User: The target is a FabA-like domain protein from Prevotellaceae: MKLESNFYSIMAYDERPEGAVVRLKLNGEHEIYRAHFPGQPVTPGVCMVQMLTELVEKRLERKLLLRGAKNIKFLSLLTPENEPMFSFGYKTNLGENGVRQYTVKADISDENQTYAKLSLIYE

The starting binder is a nanobody, numbered sequentially along its chain: QWQLVESGGGLVQAGGSLRLSCTASGFTFDNLIMGWYRQTAGNEREWVAVISYSGNTKYADSVKGRFTISRDNAKNTVYLQMNSLKPEDTAVYYCAASGLNSLRASWGQGTPVTVSS

Computed backbone of the complex, before any changes:
């Protein structure tokens, strides 16, 4: 499932050393929001993971396979009226079997609150 | 599969209080978003309150200042403390939940609340 240009759009993409800071706009008219808490739309956790994955793939210019999560915390409710900033950094490692692995740490926030903190492992 | 079970509904006089409970079972409770809805006959379910796993809350305008949503993650339970009840709060109250991999809310069976004048 690809969410870019359908569920969200990128307003600004600021590359950093081994990371990026990205401001998004969420599509409040998306069918997911009608089903994921009718009357009070809330962004699904799986959508936040998928959005981060797509942003990291853009930064690395390669497809990634999510292998696991060290930690995922949903701290505040992210609604389509919020304008979140995804701030992430990655480290490249060799896994135990010699396969290149990326550990990604991300904050999803704005100037008022933090919505989520994620620590994910990709290959 | 997983279940949401509401309790605590009943008959109460206007100005009174009730505390609703909803216990979730049969799934991982990490990253659950939980909430309360209510429904009167012939109408769609109306959102009342929602709470994140870490305790961040939102309320419908009609209940702000009177209702408090809270959760006990060790008991996998969400509560709705309803104070200063009015006859227009009469409804069937439904618990709702969404986990990490959910694209839609799951629902309990409902607990009826009647507020008499």
């Amino acid at each position: 499932m690809k969410l870019e240009s359908n569920f969200y759009s990128i307003m600004a993409y600021d590359e950093r050393p081994e990371g990026a800071v990205v401001r998004l706009k969420l599509n409040g008219e998306h069918e997911i929001y009608r089903a994921h808490f009718p009357g009070q739309p809330v962004t699904p956790g799986v959508c936040m993971v998928q959005m981060l994955t797509e942003l990291v793939e853009k930064r690395l210019e390669r497809k990634l396979l999510l292998r696991g999560a060290k930690n995922i915390k949903f701290l505040s409710l992210l609604t389509p009226e919020n304008e979140p900033m995804f701030s992430f950094g990655y480290k490249t490692n060799l896994g135990e079997n010699g396969v290149r692995q990326y550990t990604v740490k991300a904050d999803i926030s704005d100037e008022n609150q933090t919505y989520a903190k994620l620590s994910l492992i990709y290959e | 599969q997983w279940q949401l079970v509401e309790s605590g509904g009943g008959l109460v006089q206007a100005g009174g209080s009730l505390r609703l409970s909803c216990t979730a079972s049969g799934f991982t409770f990490d990253n659950l978003i939980m909430g309360w809805y209510r429904q009167t006959a012939g109408n769609e379910r109306e959102w009342v309150a929602v709470i994140s796993y870490s305790g961040n809350t939102k309320y419908a305008d009609s209940v702000k200042g009177r209702f408090t949503i809270s959760r006990d993650n060790a008991k996998n339970t969400v509560y709705l403390q309803m104070n200063s009840l009015k006859p227009e709060d009469t409804a069937v109250y439904y618990c709702a939940a969404s986990g990490l991999n959910s694209l839609r809310a799951s629902w309990g069976q409902g607990t009826p609340v009647t507020v008499s004048s």

All structures and effects on binding here are computed predictions, not measurements.

Binder Ser54 in CDR2 touches target Leu75 and hydrogen-bonds to its backbone. Does Ser54Asp tighten or loosen the modelled complex?

Reply: It loosens the modelled complex, so the starting design remains the baseline. Aspartate still touches Leu75 but loses the hydrogen bond, plausibly because it lacks serine's hydroxyl donor. A new bond from binder Asn56 to target Ser76 apparently does not compensate.

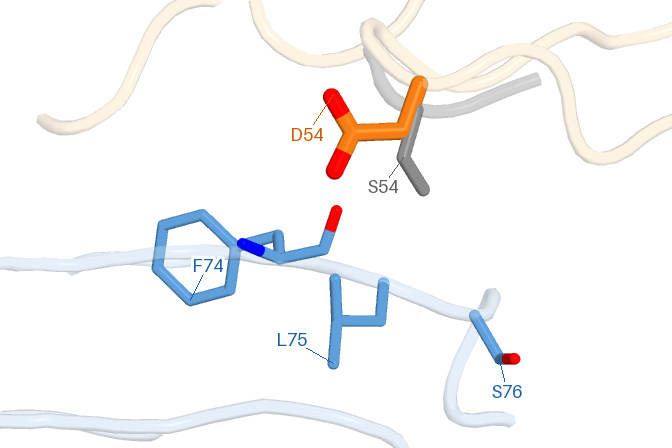
Ser54Asp, with the old side chain gray, the new one orange, and target Phe74, Leu75 and Ser76 blue. In every panel, a dashed line is a polar contact in that particular model; the discussion ignores those that don't recur across predictions.

User: Binder Arg104 in CDR3 rests against target Ala35. With Arg104Leu, is the binder predicted to hold on any differently?

Reply: Yes, its predicted hold is far weaker. No reliable pose emerges, so contacts cannot explain the loss.

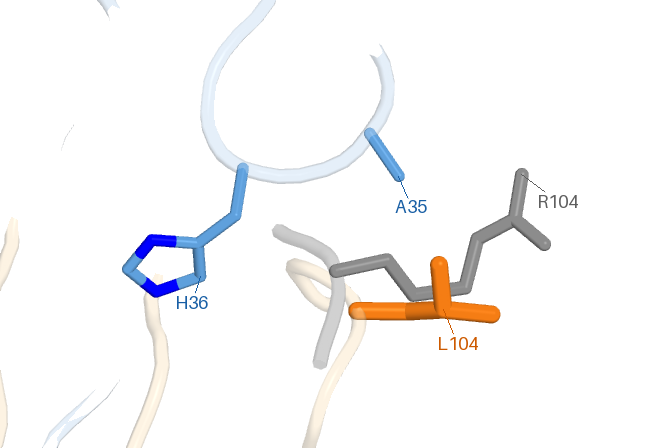
Arg104Leu beside target Ala35 and His36.

User: Binder Ser98 in CDR3 touches target His36 and Phe37 and hydrogen-bonds to the histidine. Is Ser98Phe likely to reinforce the interaction?

Reply: No, it is predicted to undermine it badly. The binder's placement becomes uncertain. A large ring probably crowds this spot, and it cannot replace the hydroxyl's bond.

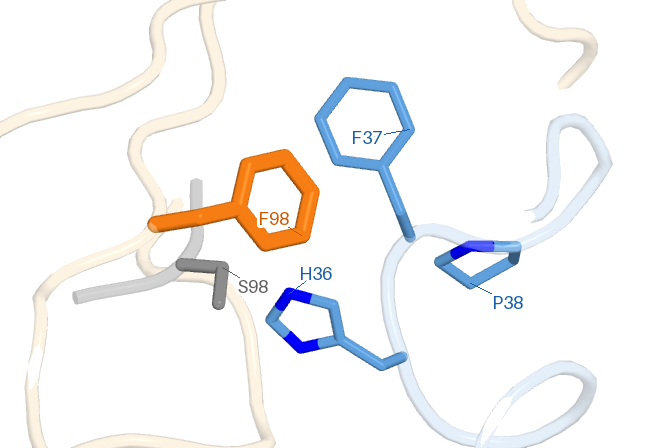
Ser98Phe with target His36, Phe37 and Pro38.

User: Does Ser98His, replacing that same serine, tighten or loosen the computed complex?

Reply: It greatly loosens the computed complex, again without a dependable pose. Histidine can form hydrogen bonds, so size seems the likelier problem.

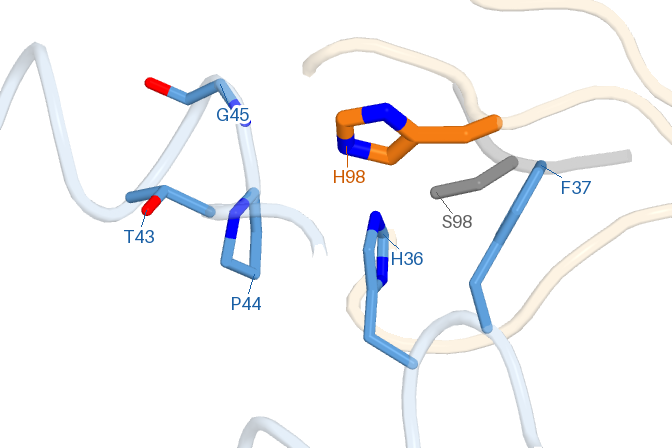
Ser98His near target His36, Phe37 and Pro44.

User: Binder Asn31 in CDR1 touches target Phe74. Does swapping in Asn31Gly alter the expected hold?

Reply: Yes, the binder is expected to hold on better, and this variant becomes the baseline. Glycine makes no lasting target contact, but neighbouring binder Leu32 now meets Phe74. Glycine's flexibility may let the loop bring that hydrophobic side chain to the aromatic ring.

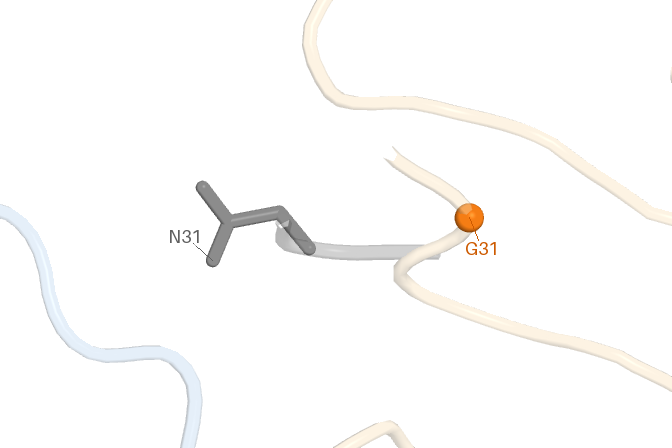
Asn31Gly, with the old binder laid onto the new pose.

User: Binder Ser102 in CDR3 only grazes target His36, Pro44 and Val46. Is Ser102Thr likely to reinforce the interaction?

Reply: No, the predicted interaction is undermined. Threonine brushes the same residues, so the contacts leave this unexplained.

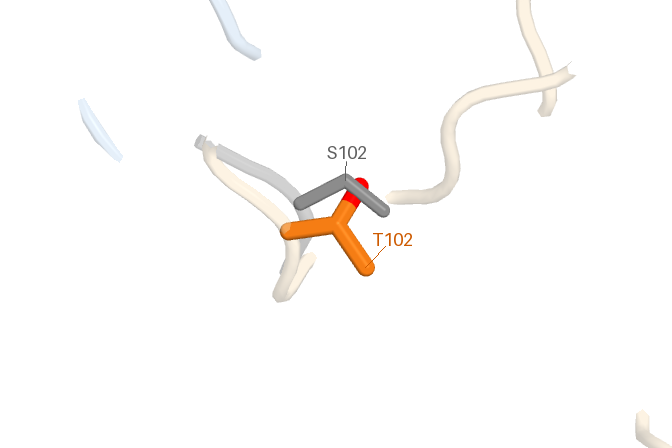
Ser102Thr, with no target residue close enough to draw.

User: Binder Leu103 in CDR3 lies against target Ile32, Pro44 and Val46. In the model, does Leu103Thr tighten or loosen the complex?

Reply: Neither; modelled binding is about the same, and the baseline keeps leucine. Threonine retains only the Ile32 contact, and it is unclear why losing the others costs so little.

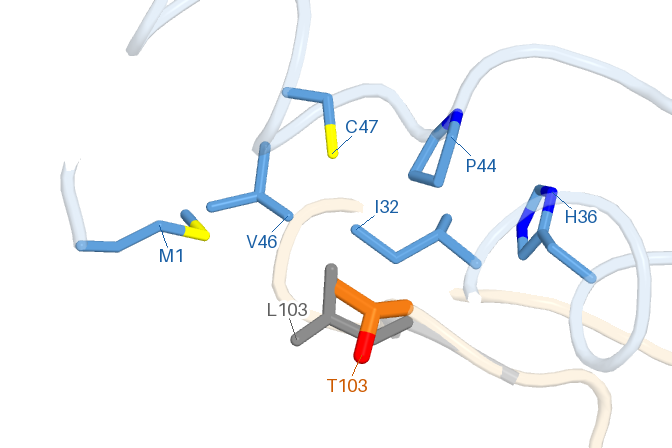
Leu103Thr among target Ile32, Pro44 and Val46.

User: Binder Ser54 still bonds to the backbone of target Leu75. Would Ser54Thr change the predicted hold?

Reply: Yes, the binder is predicted to lose hold. Threonine keeps that bond, but binder Asn56 loses its contact with target Ser76 and its bond to the backbone of target Leu77. The added methyl may nudge CDR2 out of position.

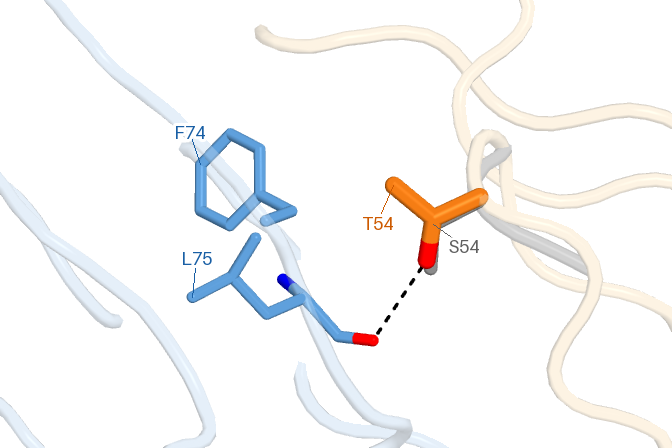
Ser54Thr next to target Phe74 and Leu75.

User: Is Ser102Leu, at the binder serine that skims target His36, Pro44 and Val46, likely to reinforce the interaction?

Reply: No, it is expected to undermine it severely, and no trustworthy pose results. Since threonine also fares worse than serine, the loop may need a small residue here to keep its shape.

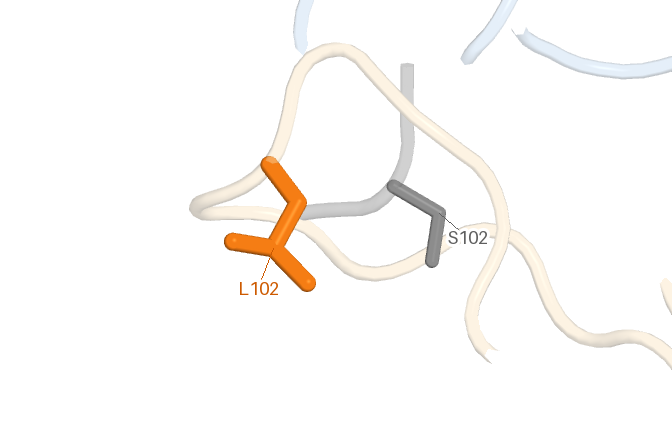
Ser102Leu, with no target residue near enough to show.

User: Binder Ser52 in CDR2 contacts target Leu77. Does Ser52Gln tighten or loosen the modelled complex?

Reply: Neither; predicted binding is essentially unchanged, so the baseline stands. Glutamine keeps Leu77, reaches target Phe74 and Ser76, and bonds to the Ser76 backbone. The cost of fitting in a longer, flexible side chain may cancel those gains.

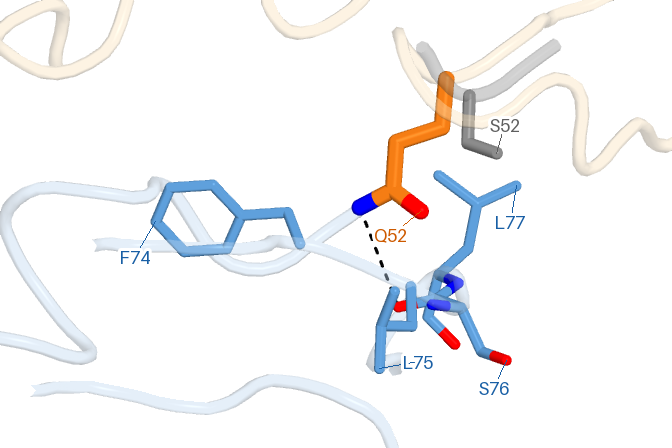
Ser52Gln with target Phe74, Leu75, Ser76 and Leu77.

User: If Leu103Val replaces the binder leucine lying on target Ile32, Pro44 and Val46, does the computed hold differ?

Reply: Yes, the computed hold is much weaker, with no well-defined pose. Shortening alone cannot explain this, because similarly sized threonine is tolerated.

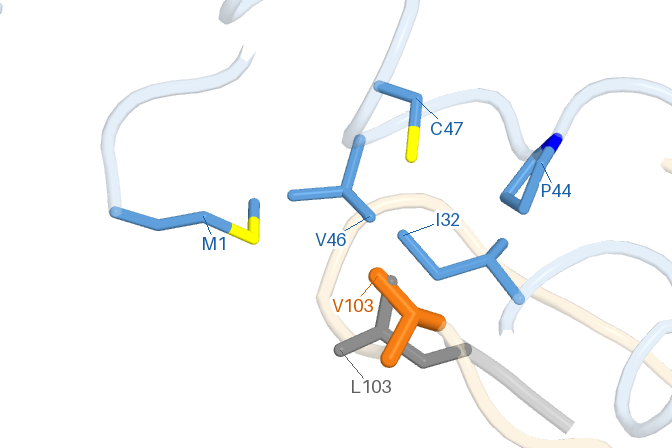
Leu103Val near target Ile32, Pro44 and Val46.

User: Is Arg104Trp, at the binder arginine touching target Ala35, likely to reinforce the interaction?

Reply: No, it is predicted to undermine it heavily. Tryptophan touches target Glu31 and Ile32 as well as Ala35. However, binder Leu32 leaves target Phe74, and binder Tyr37 and Leu100 lose bonds to the backbones of target Phe37 and Val46, respectively. With leucine also unfavorable, a hydrophobic residue here may disturb how the binder sits.

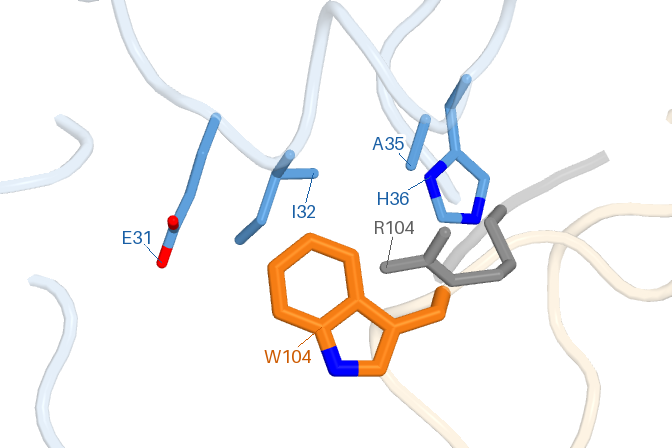
Arg104Trp beside target Glu31, Ile32, Ala35 and His36.

User: Does Ser52Gly, removing the binder side chain that touches target Leu77, tighten or loosen the modelled complex?

Reply: It tightens the modelled complex and joins Asn31Gly in the baseline. Glycine hardly reaches Leu77, and binder Ser54 loses its bond to the target Leu75 backbone. The contacts do not explain the gain, though a more flexible CDR2 might settle with less strain.

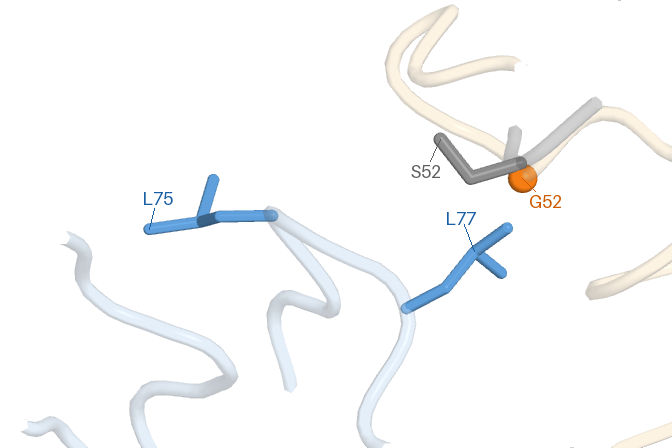
Ser52Gly with target Leu75 and Leu77.

User: Binder Ile33 in CDR1 meets target Phe37, Val42 and Leu77. With Ile33Phe, is the binder expected to hold on differently?

Reply: Not really; the expected hold is much as before, and isoleucine stays. Phenylalanine keeps those contacts and adds target His36, while binder Ser98 loses touch with target Phe37, perhaps an even trade.

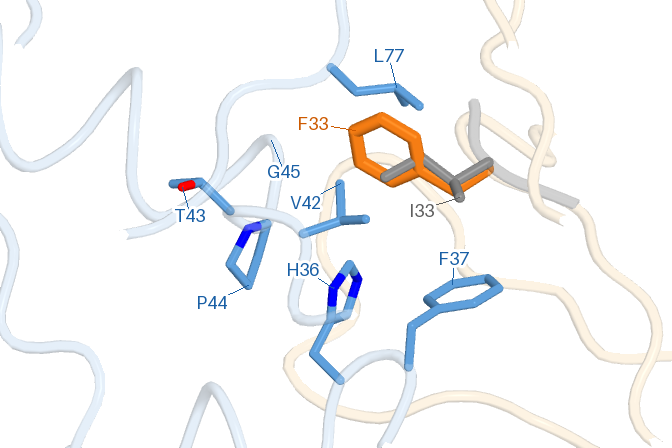
Ile33Phe among target His36, Phe37, Val42 and Leu77.

User: Binder Leu32 in CDR1 leans on target Phe74. Is Leu32Tyr likely to reinforce the interaction?

Reply: No, predicted binding falls sharply. Tyrosine finds no stable target contact. Binder Tyr53 takes over at Phe74 and binder Val50 meets target Leu77, while binder Ala96 leaves target Phe37. The larger, more polar ring probably cannot fit where leucine does.

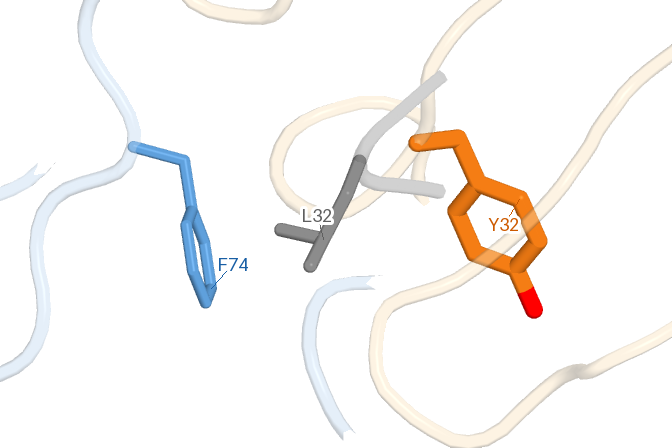
Leu32Tyr beside target Phe74.

User: Binder Gly52 just brushes target Leu77. Does Gly52Phe tighten or loosen the computed complex?

Reply: It greatly loosens the computed complex. The ring contacts target Phe74 through Leu77, but binder Asn56 loses target Ser76, and the backbone bond of binder Ala105 shifts from target Ala35 to His36. A rigid ring may displace the binder where flexible glutamine can adapt.

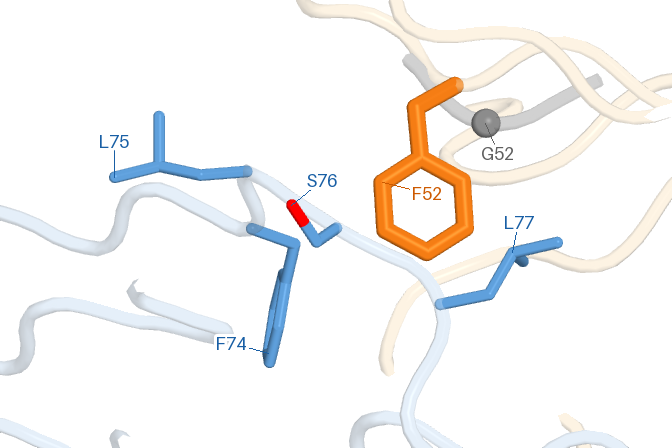
Gly52Phe with target Phe74, Leu75, Ser76 and Leu77.

User: Binder Ala97 in CDR3 has only a glancing contact with target Phe37. Does Ala97Phe alter the predicted hold?

Reply: Yes, the predicted hold is far poorer. The ring still scarcely meets Phe37. Binder Leu103 gains contact with target Ile32, but binder Lys58 leaves target Leu77, and binder Ala105 loses its backbone bond to target Ala35. The bulk may distort the base of CDR3.

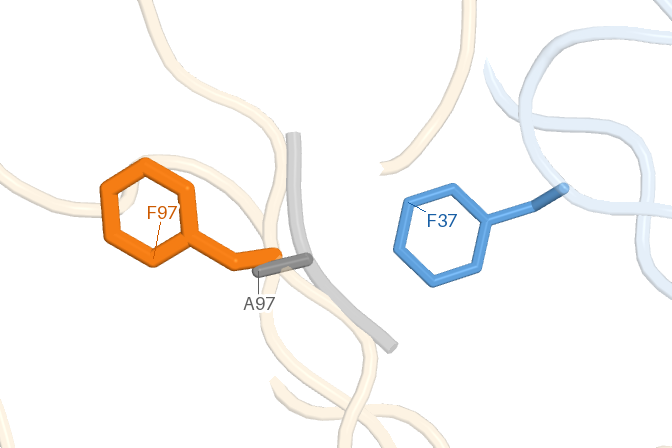
Ala97Phe near target Phe37.

User: In the current baseline, binder Leu103 touches target Pro44 and Val46. Is Leu103Val likely to reinforce the interaction in this setting?

Reply: No, it is again predicted to undermine it greatly. Valine keeps only Pro44. Losing Val46 cannot be the whole reason, since the tolerated threonine loses it too.

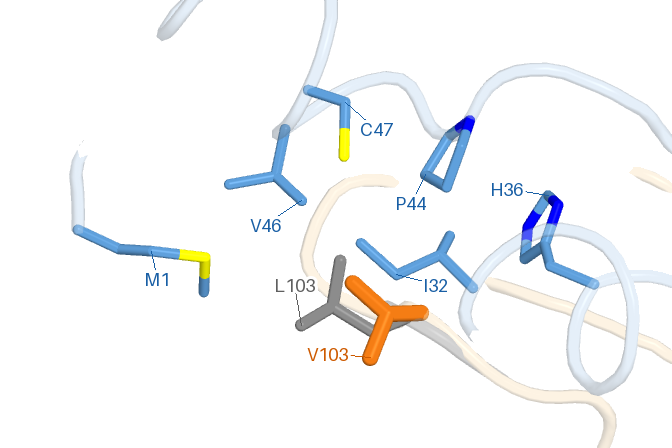
Leu103Val with target Ile32, His36, Pro44 and Val46.

User: Binder Ser98 still touches target His36 and Phe37, bonding to the former. Does Ser98Tyr tighten or loosen the modelled complex?

Reply: It loosens the modelled complex drastically, leaving the pose unresolved. Like phenylalanine and histidine, tyrosine is probably too large here.

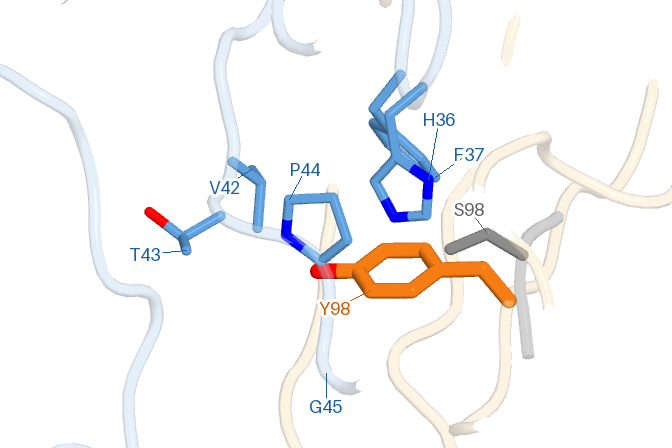
Ser98Tyr among target His36, Phe37, Val42 and Pro44.

User: Which design comes out best overall?

Reply: The Asn31Gly/Ser52Gly variant, which has a confidently modelled interface and is predicted to bind far better than the start: QWQLVESGGGLVQAGGSLRLSCTASGFTFDGLIMGWYRQTAGNEREWVAVIGYSGNTKYADSVKGRFTISRDNAKNTVYLQMNSLKPEDTAVYYCAASGLNSLRASWGQGTPVTVSS

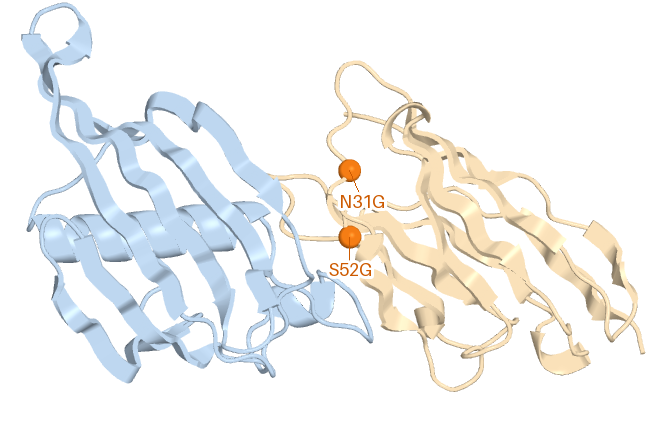
The whole final complex, with the target pale blue, the binder pale orange and the changed positions as orange spheres.

User: What does this target want from a binder?

Reply: The predictions favor hydrophobic cover for the target loop around Phe37 and Pro38, supplied by binder Ile33, Ala96 and Ala105 and framework Tyr37 and Trp107. Nearby, binder Leu32 and Leu100 cover target Phe74, and binder Leu103 covers target Pro44 and Val46.

Hydrogen bonds to the target's backbone appear to align these surfaces: binder Tyr37 to Pro38, Ser54 to Phe74, Asn56 to Leu77, Leu100 to Val46, and Ala105 to Ala35. Binder Ser98 adds a bond to target His36.

On the binder, the predictions favor glycine at 31 and 52, serine at 54, 98 and 102, alanine at 97, leucine at 32 and arginine at 104. They tolerate phenylalanine at 33 and threonine at 103. They disfavor the aromatic rings tried at 32, 52, 97, 98 and 104, leucine at 102 or 104, and valine at 103. Extra contacts from larger side chains bring no predicted gain in these variants; the gains come from removing side chains, which may let the loops settle against the target.